# Design review of a nanobody against ribosomal protein bL21

The starting design was a 122-residue nanobody (VHH) modelled against the strands and adjoining loops of large ribosomal subunit protein bL21 from an unclassified Spirochaetota bacterium. All structures and outcomes described here were computed predictions, not laboratory measurements.

Target sequence: MYAIVEIAGKQYKIEKDAKINVEKLDTGAEGTVVIDKILLYADGVDVLIGQPYLKNVNITAKVLDEVKGDKVRGIKFGKRKRHERTLGHRQTYSRILISELTVR

Starting nanobody: QVQLVESGGGLVQAGGSLRLSCAASGRTDGILLTAWFRRAPGKEREFVAAIEASNGRTYYTDSVKGRFTISRDHAKNTVSLQMNSLRPEDTAVYYCAAYVDLGGPNRVEQSWGQGTRVTVSA

A model of the two together, with the target as the first chain:
């Protein structure tokens, strides 16, 4: 089973106990986040669809750490390799663990 | 990116029928579920029906069960809503939406069409 949720303006497909990278979050004092924008929940038998959001699904996540995304590379390849130092921005993400995903 | 275009709306007398179509284009291989929503004048948007892409399972809100049928045509990337026994309360703008897997880790996108108007006269 899975849910589709909105976190920081982007949508994600999640499952219980999954570790996912999302847009950087400001964590609370306990490092726990309640996900309150739930668009869809599917358990393999039924689908619950939010209008726009479901109210009877509880989803909680723990913020584990921060990770950096891949750099944008401007490296050209041909018959000979040419290595250039790539100076690019690496977006920071919050790595979260989906610790609770239940229907009331 | 998936683009959705609704068609088939119009004016019909109570008790009549209409068939709405939602044509999908673009990166349609990632569609997980396609749904119909409607917005009546002065009301919030509400769920009407949905169909899962992988297994063809369908879902309906209670007020349309037995009157509306959602179906899909794989060859045309089209989802249809057959609306029978229409009532004035079914008058609304009907919107098609899709939940699309973007192929990246855990990312999805919700896409919406422009809407098609259905008017059911007494």
């Amino acid at each position: 089973m899975y849910a589709i949720v909105e976190i920081a303006g982007k949508q994600y497909k999640i499952e219980k106990d999954a570790k996912i990278n999302v847009e950087k979050l400001d964590t609370g004092a306990e490092g726990t986040v309640v996900i309150d924008k739930i668009l869809l929940y599917a358990d393999g038998v039924d689908v619950l669809i939010g209008q726009p959001y479901l109210k009877n699904v509880n989803i909680t996540a723990k913020v584990l750490d921060e990770v950096k995304g891949d750099k944008v590379r401007g490296i050209k390849f041909g018959k000979r390799k040419r290595h250039e130092r790539t100076l690019g921005h690496r977006q920071t993400y919050s790595r979260i663990l989906i610790s609770e995903l239940t229907v009331r | 990116q998936v683009q959705l275009v609704e068609s088939g709306g119009g004016l019909v007398q109570a008790g009549g029928s209409l068939r709405l179509s939602c044509a999908a284009s673009g990166r349609t291989d990632g569609i997980l579920l396609t749904a119909w929503f409607r917005r009546a004048p002065g009301k919030e948007r509400e769920f009407v029906a949905a169909i899962e892409a992988s297994n063809g399972r369908t879902y309906y809100t209670d007020s349309v069960k037995g009157r509306f049928t959602i179906s899909r045509d794989h060859a045309k990337n089209t989802v249809s809503l057959q609306m029978n026994s229409l009532r004035p309360e079914d008058t609304a703008v009907y919107y098609c939406a899709a939940y699309v897997d973007l192929g990246g880790p855990n990312r999805v996108e919700q896409s919406w069409g422009q809407g098609t108007r259905v008017t059911v006269s007494a």

The nanobody's CDR3 lay along the target strand from Lys10 to Lys13, with Asn106 and Val108 pairing backbone to backbone with it. Nearby, binder Tyr99 rested against target Ile4 and Leu39. CDR1, CDR2 and framework residue Phe47 covered a second, largely hydrophobic stretch of the target, comprising Leu40, Val45, Val47, Ile49 and Gln51. Numbering is sequential along each chain and follows no antibody scheme. Each variant was made from, and compared with, the best design so far, called the template.

## R107I and V108W

This pair of CDR3 changes was predicted to be strongly deleterious. In the template, Arg107 lay against target Lys10 and Tyr12 and hydrogen-bonded to the Gln11 backbone, while Val108 fitted among target Ile4, Gln11, Tyr12 and Lys13. The variant could not be placed reliably on the target. Tryptophan may have been too large for the valine's site, but the changes were not separated.

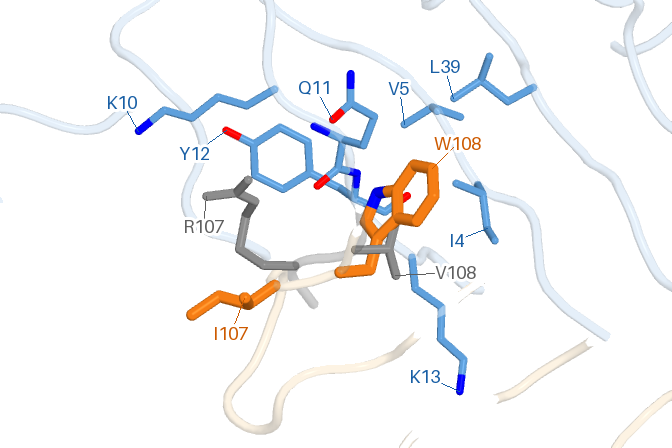
V108W and R107I near target Ile4 and Lys10 to Lys13, with old side chains in gray, new ones in orange and target residues in blue. Throughout, dashed lines are the polar contacts of just the one model drawn; the text counts only contacts that most of the models share.

## Y99I

Isoleucine at CDR3 position 99 was predicted to be neutral. It kept the tyrosine's contact with target Ile4 and gave up the one with Leu39, suggesting that a smaller hydrophobic group sufficed. The template retained Tyr99.

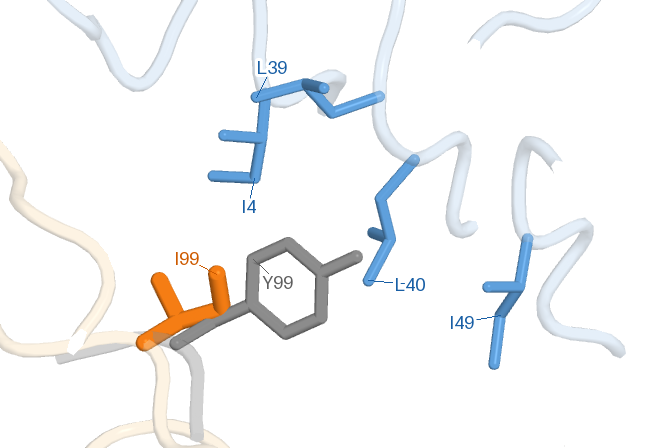
Y99I with target Ile4, Leu39, Leu40 and Ile49.

## R107L and V108L

The double leucine variant was predicted to be strongly deleterious. No dependable binding arrangement emerged, so the fate of the template's contacts along target Lys10 to Lys13 could not be traced. Hydrophobic character alone was apparently not enough here.

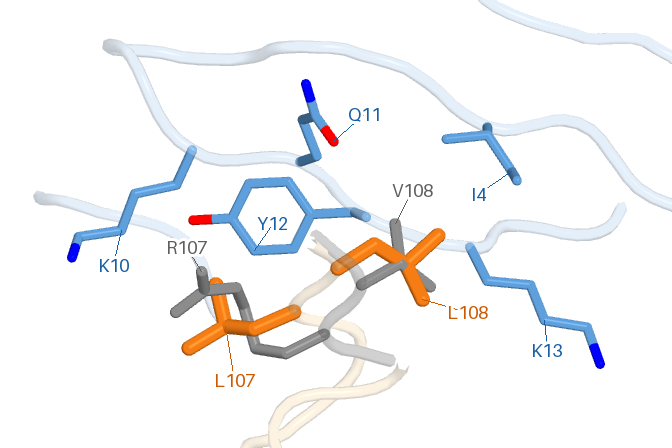
V108L and R107L beside target Ile4 and Lys10 to Lys13.

## P105G

P105G was predicted to be beneficial, and this variant became the template. The CDR3 proline had made no consistent target contact, and glycine only grazed target Tyr12. Removing the rigid ring may have let the loop settle more easily, just ahead of the residues that paired with the target strand.

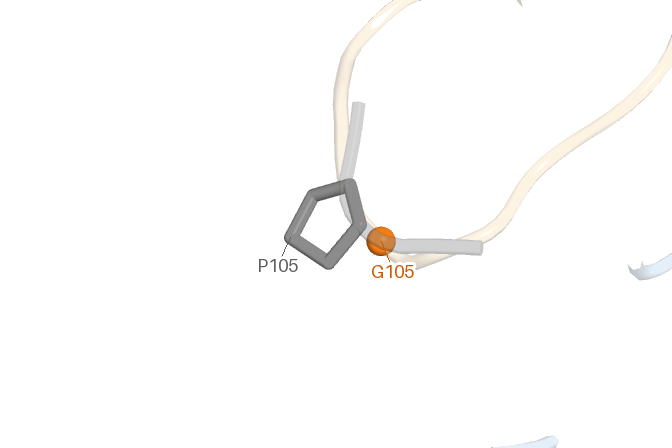
P105G, with no target residue near enough to be drawn.

## L32H

In CDR1, L32H was predicted to be deleterious. Leucine had lightly brushed target Tyr2, Ile4 and Lys13, whereas histidine packed against Tyr2 and hydrogen-bonded to it. However, binder Leu33 lost its packing with target Leu40 and Val47, and binder Glu52 lost its packing with Val47. The new polar contact seemed to cost more at the hydrophobic patch than it returned.

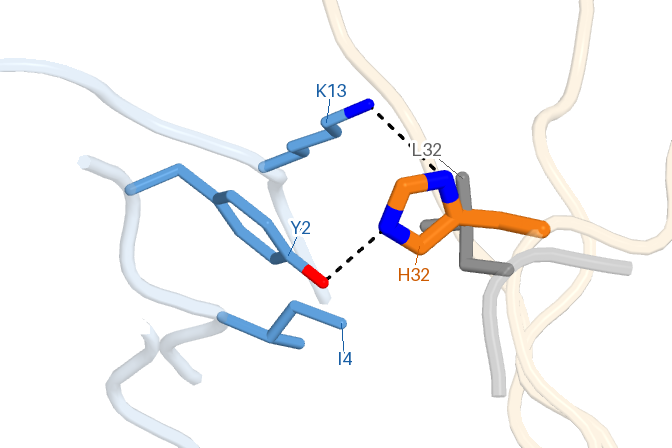
L32H with target Tyr2, Ile4 and Lys13.

## N106Q

Lengthening binder Asn106 to glutamine was predicted to be deleterious. Backbone pairing with target Lys13 and packing against Ile20 survived, but the asparagine's additional hydrogen bond to the Lys13 backbone disappeared. The extra methylene probably carried the amide out of position.

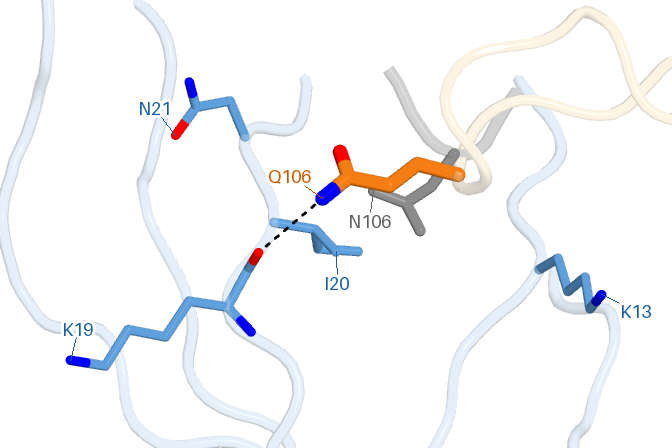
N106Q among target Lys13, Lys19, Ile20 and Asn21.

## R57S and R107W

Together, these changes were predicted to be strongly deleterious. In the template's CDR2, Arg57 hydrogen-bonded to the backbone of target Gly44 and leaned on Val45, while serine made no lasting contact. Tryptophan at 107 stayed against target Lys10 but lost the Tyr12 packing and the bond to the Gln11 backbone. Neither removing a positive charge beside Lys10 nor gaining contact between binder Tyr99 and target Leu39 appeared to compensate.

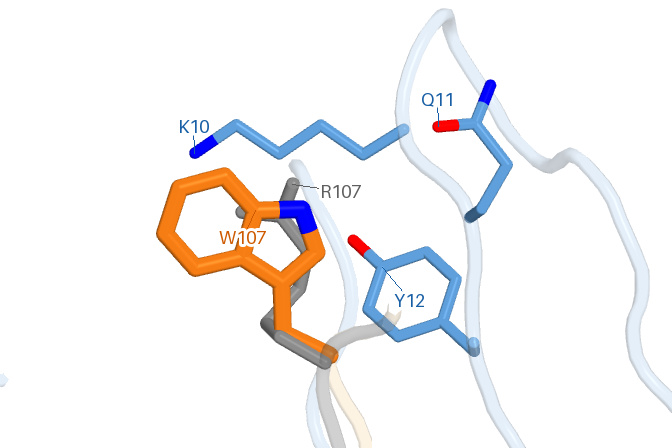
R107W beside target Lys10, Gln11 and Tyr12.

## R107L and V108I

This combination was predicted to be neutral and was not carried forward. Binder Leu107 still covered target Lys10 and Tyr12, and the loss of arginine's hydrogen bond may have been offset by relief of charge repulsion. Binder Ile108 preserved the valine's packing and backbone pairing and also packed against target Gln11. The contrast with the double leucine variant suggested that position 108 preferred a β-branched residue, which suits an extended strand, although the templates also differed at position 105.

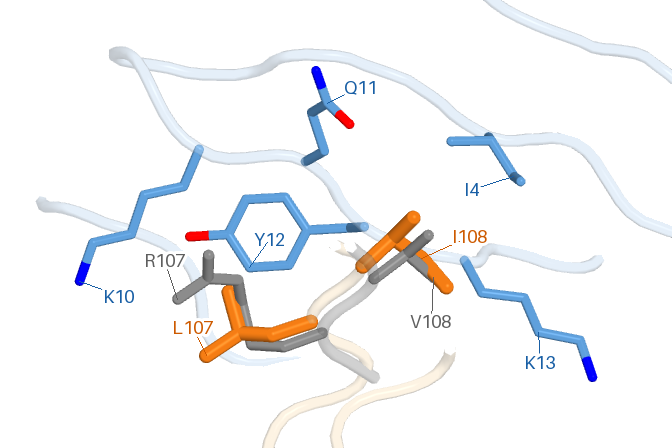
V108I and R107L with target Ile4 and Lys10 to Lys13.

## E109D

Shortening the acid at CDR3 position 109 was predicted to be neutral. Glutamate had no persistent partner, and aspartate only skimmed target Gln11. A backbone hydrogen bond from binder Phe47 to target Gln51 was lost without evident cost, and Glu109 stayed.

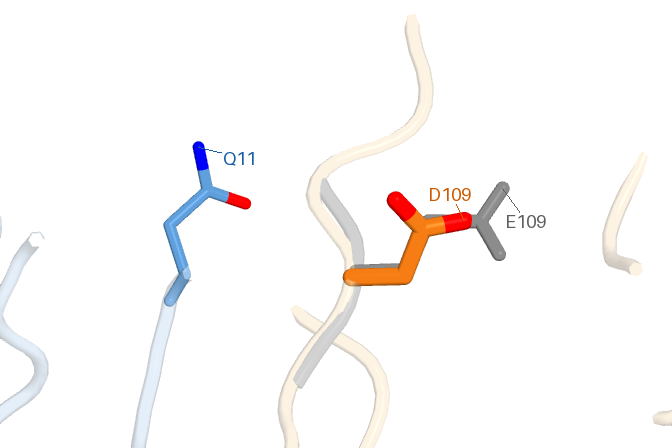
E109D near target Gln11.

## N106I and R107K

The variant carrying N106I and R107K was predicted to be strongly deleterious. Isoleucine maintained backbone pairing with target Lys13 and contact with Ile20, but had no amide for the additional hydrogen bond. Lysine retained only the packing against target Tyr12, and binder Glu52 slipped from target Val47. Losing side-chain bonds to the target backbone at both positions was a plausible cause, though each change's share remained unknown.

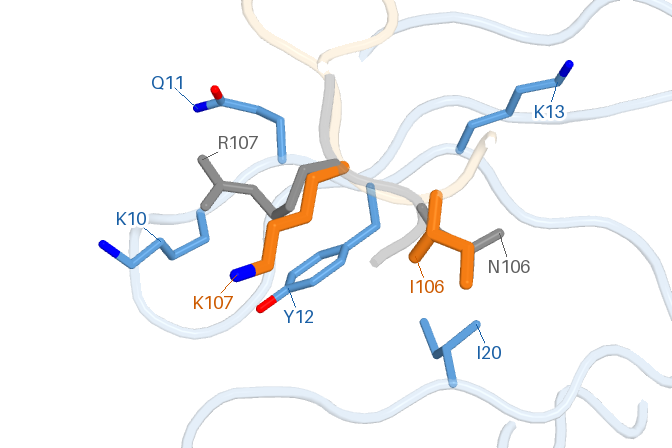
N106I and R107K along target Lys10 to Lys13 and Ile20.

## R57T and N106D

These changes were predicted to be deleterious. Threonine scarcely reached target Gly44, where arginine had formed a hydrogen bond. Aspartate kept the backbone pairing and the contact with target Ile20 but lost the extra bond to Lys13, perhaps because a carboxylate cannot donate a hydrogen bond as an amide can. Binder Leu33 also parted from target Val47, and binder Phe47 from target Gln51.

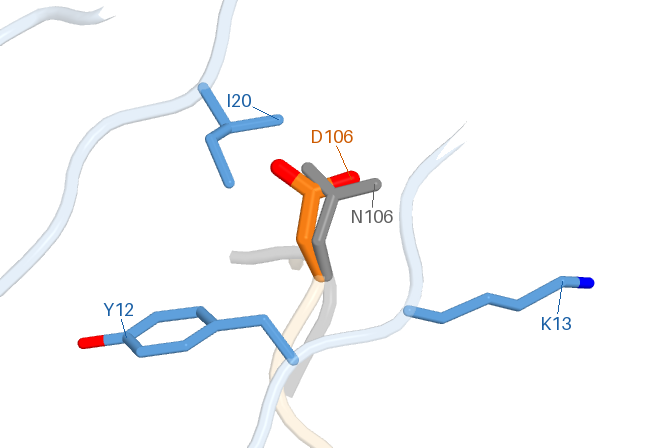
N106D with target Tyr12, Lys13 and Ile20.

## Q110T

Threonine at CDR3 position 110 was predicted to be beneficial and joined Gly105 in the template. Glutamine had made no stable contact, whereas threonine hydrogen-bonded to target Gln11 through both backbone and side chain. Its short, β-branched shape and hydroxyl group probably helped extend the loop's hold along the strand.

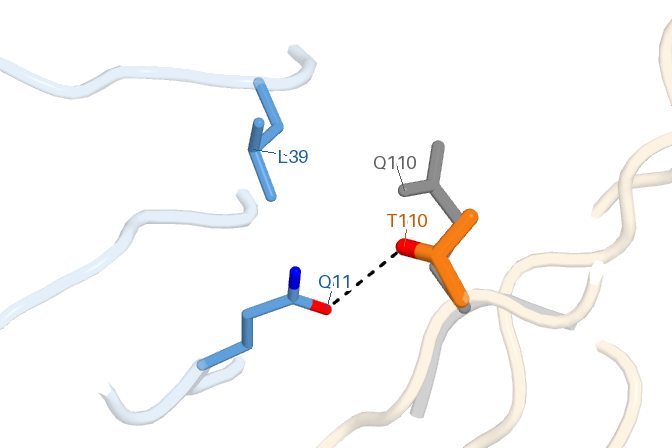
Q110T near target Gln11 and Leu39.

## R57N

R57N was predicted to be neutral, leaving the template unchanged. Arginine's hydrogen bond to the target Gly44 backbone gave way to glancing contacts with Gly44 and Val45, which implied that this bond contributed little.

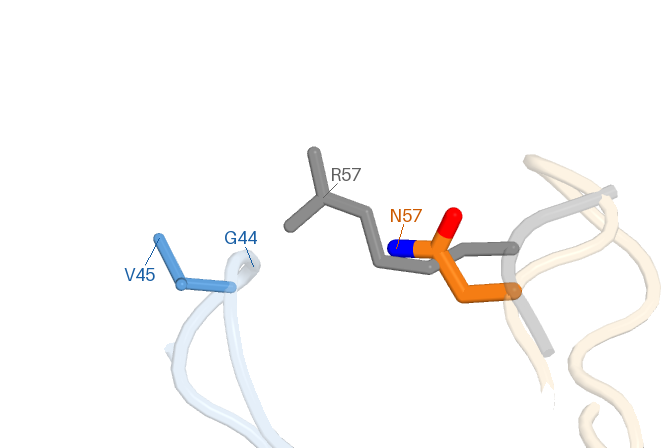
R57N beside target Gly44 and Val45.

## E52R and G104Y

This pair was predicted to be beneficial, and both changes entered the template. In CDR2, Glu52 had been only in light contact with target Val47, while arginine packed against it and hydrogen-bonded to the Asp43 backbone. A positive side chain may have better suited a target loop carrying Asp43 and Asp46. CDR3 position 104 made no sustained contact as either glycine or tyrosine.

Elsewhere, binder Tyr59 gained a hydrogen bond to the target Val45 backbone and binder Asp101 formed a salt bridge with target Lys13, while binder Arg57 released target Gly44. The direct contacts pointed toward Arg52, but an effect of Tyr104 on loop shape could not be excluded.

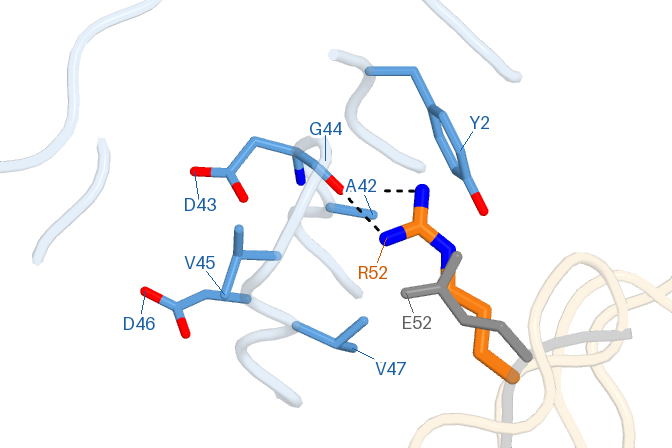
E52R with target Tyr2 and Ala42 to Val47.

## Y99M

Methionine at position 99 was predicted to be neutral and was not adopted. It lay against target Ile4 and Leu40, as tyrosine did in this template. Binder Arg57 gained contact with target Val45, while binder Phe37 and Val108 lost their packing with target Ile49 and Tyr12, respectively. The backbone bond from binder Thr110 to target Gln11 also went, with no clear net effect.

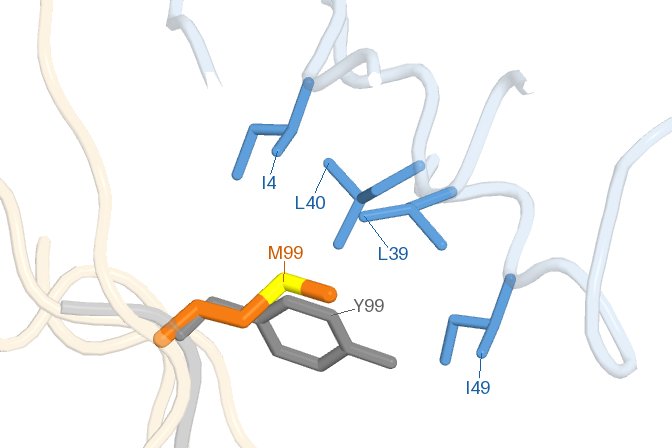
Y99M among target Ile4, Leu39, Leu40 and Ile49.

## Y99F

Removing the hydroxyl from binder Tyr99 was predicted to be neutral. Phenylalanine covered the same target residues, Ile4 and Leu40, although binder Val108 lost contact with target Tyr12. Tyrosine stayed, but the position appeared to need only hydrophobic bulk.

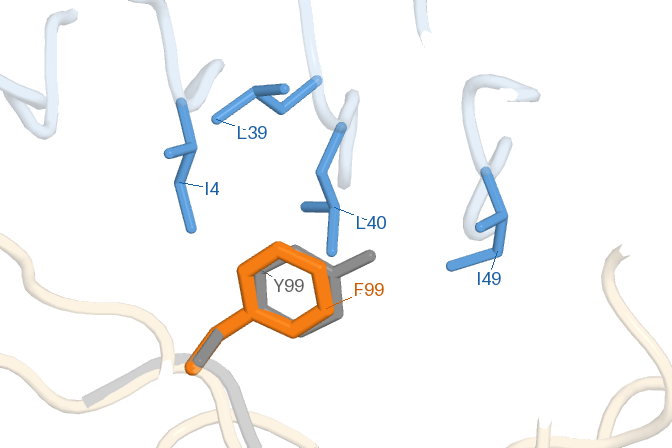
Y99F with target Ile4, Leu39, Leu40 and Ile49.

## G105D

G105D was predicted to be neutral, so glycine remained. Both residues merely brushed target Tyr12 and Asn21. This tolerance suggested that the earlier gain came from removing proline more than from any special property of glycine.

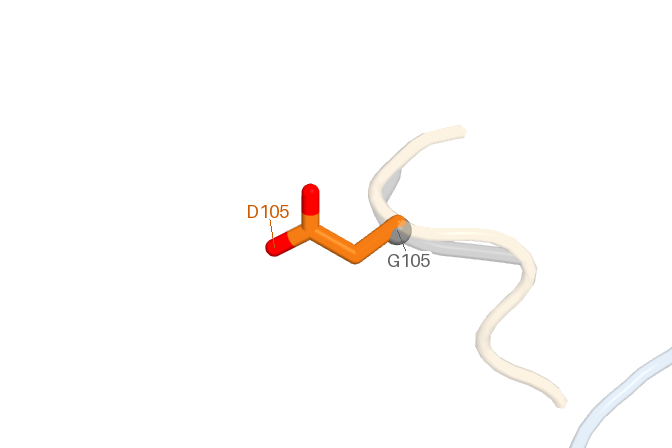
G105D, with no target residue within drawing range.

## L33V and R52L

Combining L33V with R52L was predicted to be deleterious. The shorter valine in CDR1 still met target Leu40 but no longer reached Val47. Leucine at 52 kept contact with target Val47 but could not hydrogen-bond to the Asp43 backbone. Either loss could have mattered, and new packing of binder Ala50 on target Ile49 and binder Arg57 on target Val45 did not make up the difference.

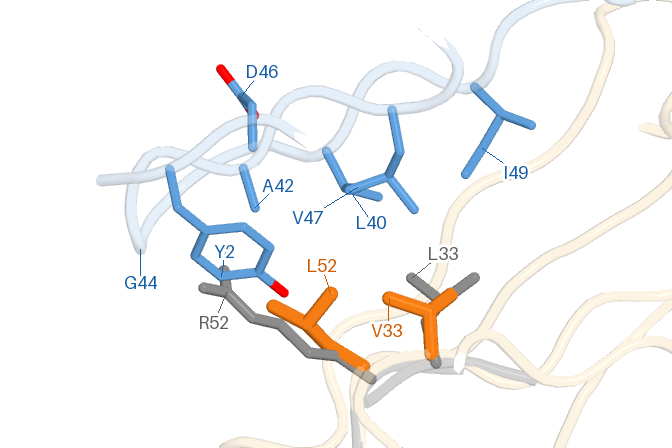
R52L and L33V near target Leu40, Ala42, Val47 and Ile49.

## R52Y and T110D

This variant was predicted to be strongly deleterious. Tyrosine stayed against target Val47 but exchanged the bond to the Asp43 backbone for one to Tyr2. Aspartate kept the backbone bond to target Gln11 and lost the one made by threonine's side chain. Binder Leu33 also left target Val47, while binder Tyr99 gained target Leu39. Disturbing both parts of the interface at once may explain the size of the effect.

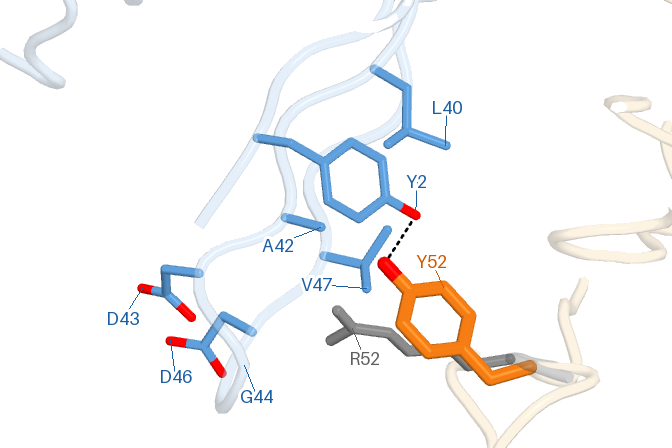
R52Y with target Tyr2, Leu40, Asp43 and Val47.

## The final design: E52R, G104Y, P105G and Q110T

The best design carried these four changes, which together were predicted to be strongly beneficial relative to the start, and its interface was modelled with confidence.

Final nanobody: QVQLVESGGGLVQAGGSLRLSCAASGRTDGILLTAWFRRAPGKEREFVAAIRASNGRTYYTDSVKGRFTISRDHAKNTVSLQMNSLRPEDTAVYYCAAYVDLGYGNRVETSWGQGTRVTVSA

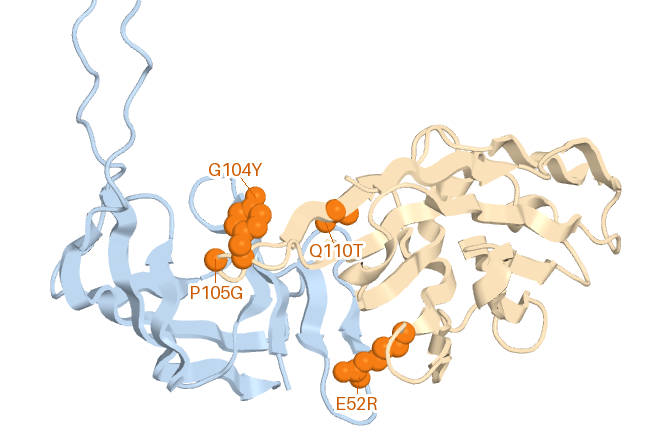
The whole final complex, with the target in pale blue, the binder in pale orange and side chains that differ from the start as orange spheres.

## What this target wants from a binder

Along target Lys10 to Lys13, the predictions favored a CDR3 that combined backbone pairing with well-placed polar side chains: asparagine at 106 for the target Lys13 backbone and threonine at 110 for target Gln11. Position 108 suited valine or isoleucine, and 107 suited a side chain covering both target Lys10 and Tyr12, either arginine or, alongside Ile108, leucine. Binder Asp101 supplied a salt bridge to target Lys13, though it was never varied.

Around target Leu40, Val47 and Ile49, the favored arrangement had binder Leu33 spanning the first two, supported by Phe37, Phe47 and Tyr59. Binder Arg52, introduced together with Tyr104, reached the backbone of the acidic loop. Position 99 accepted every hydrophobic residue tried, while 57 tolerated asparagine and 109 aspartate.

The predictions argued against proline at 105, histidine at 32 and replacing Asn106. They also disfavored the paired changes that put leucine or tryptophan at 108, combined Ser57 with Trp107, or removed Arg52 while altering Leu33 or Thr110. Every variant seen to lose the packing between binder Leu33 and target Val47 fared worse, even when it gained a hydrogen bond elsewhere.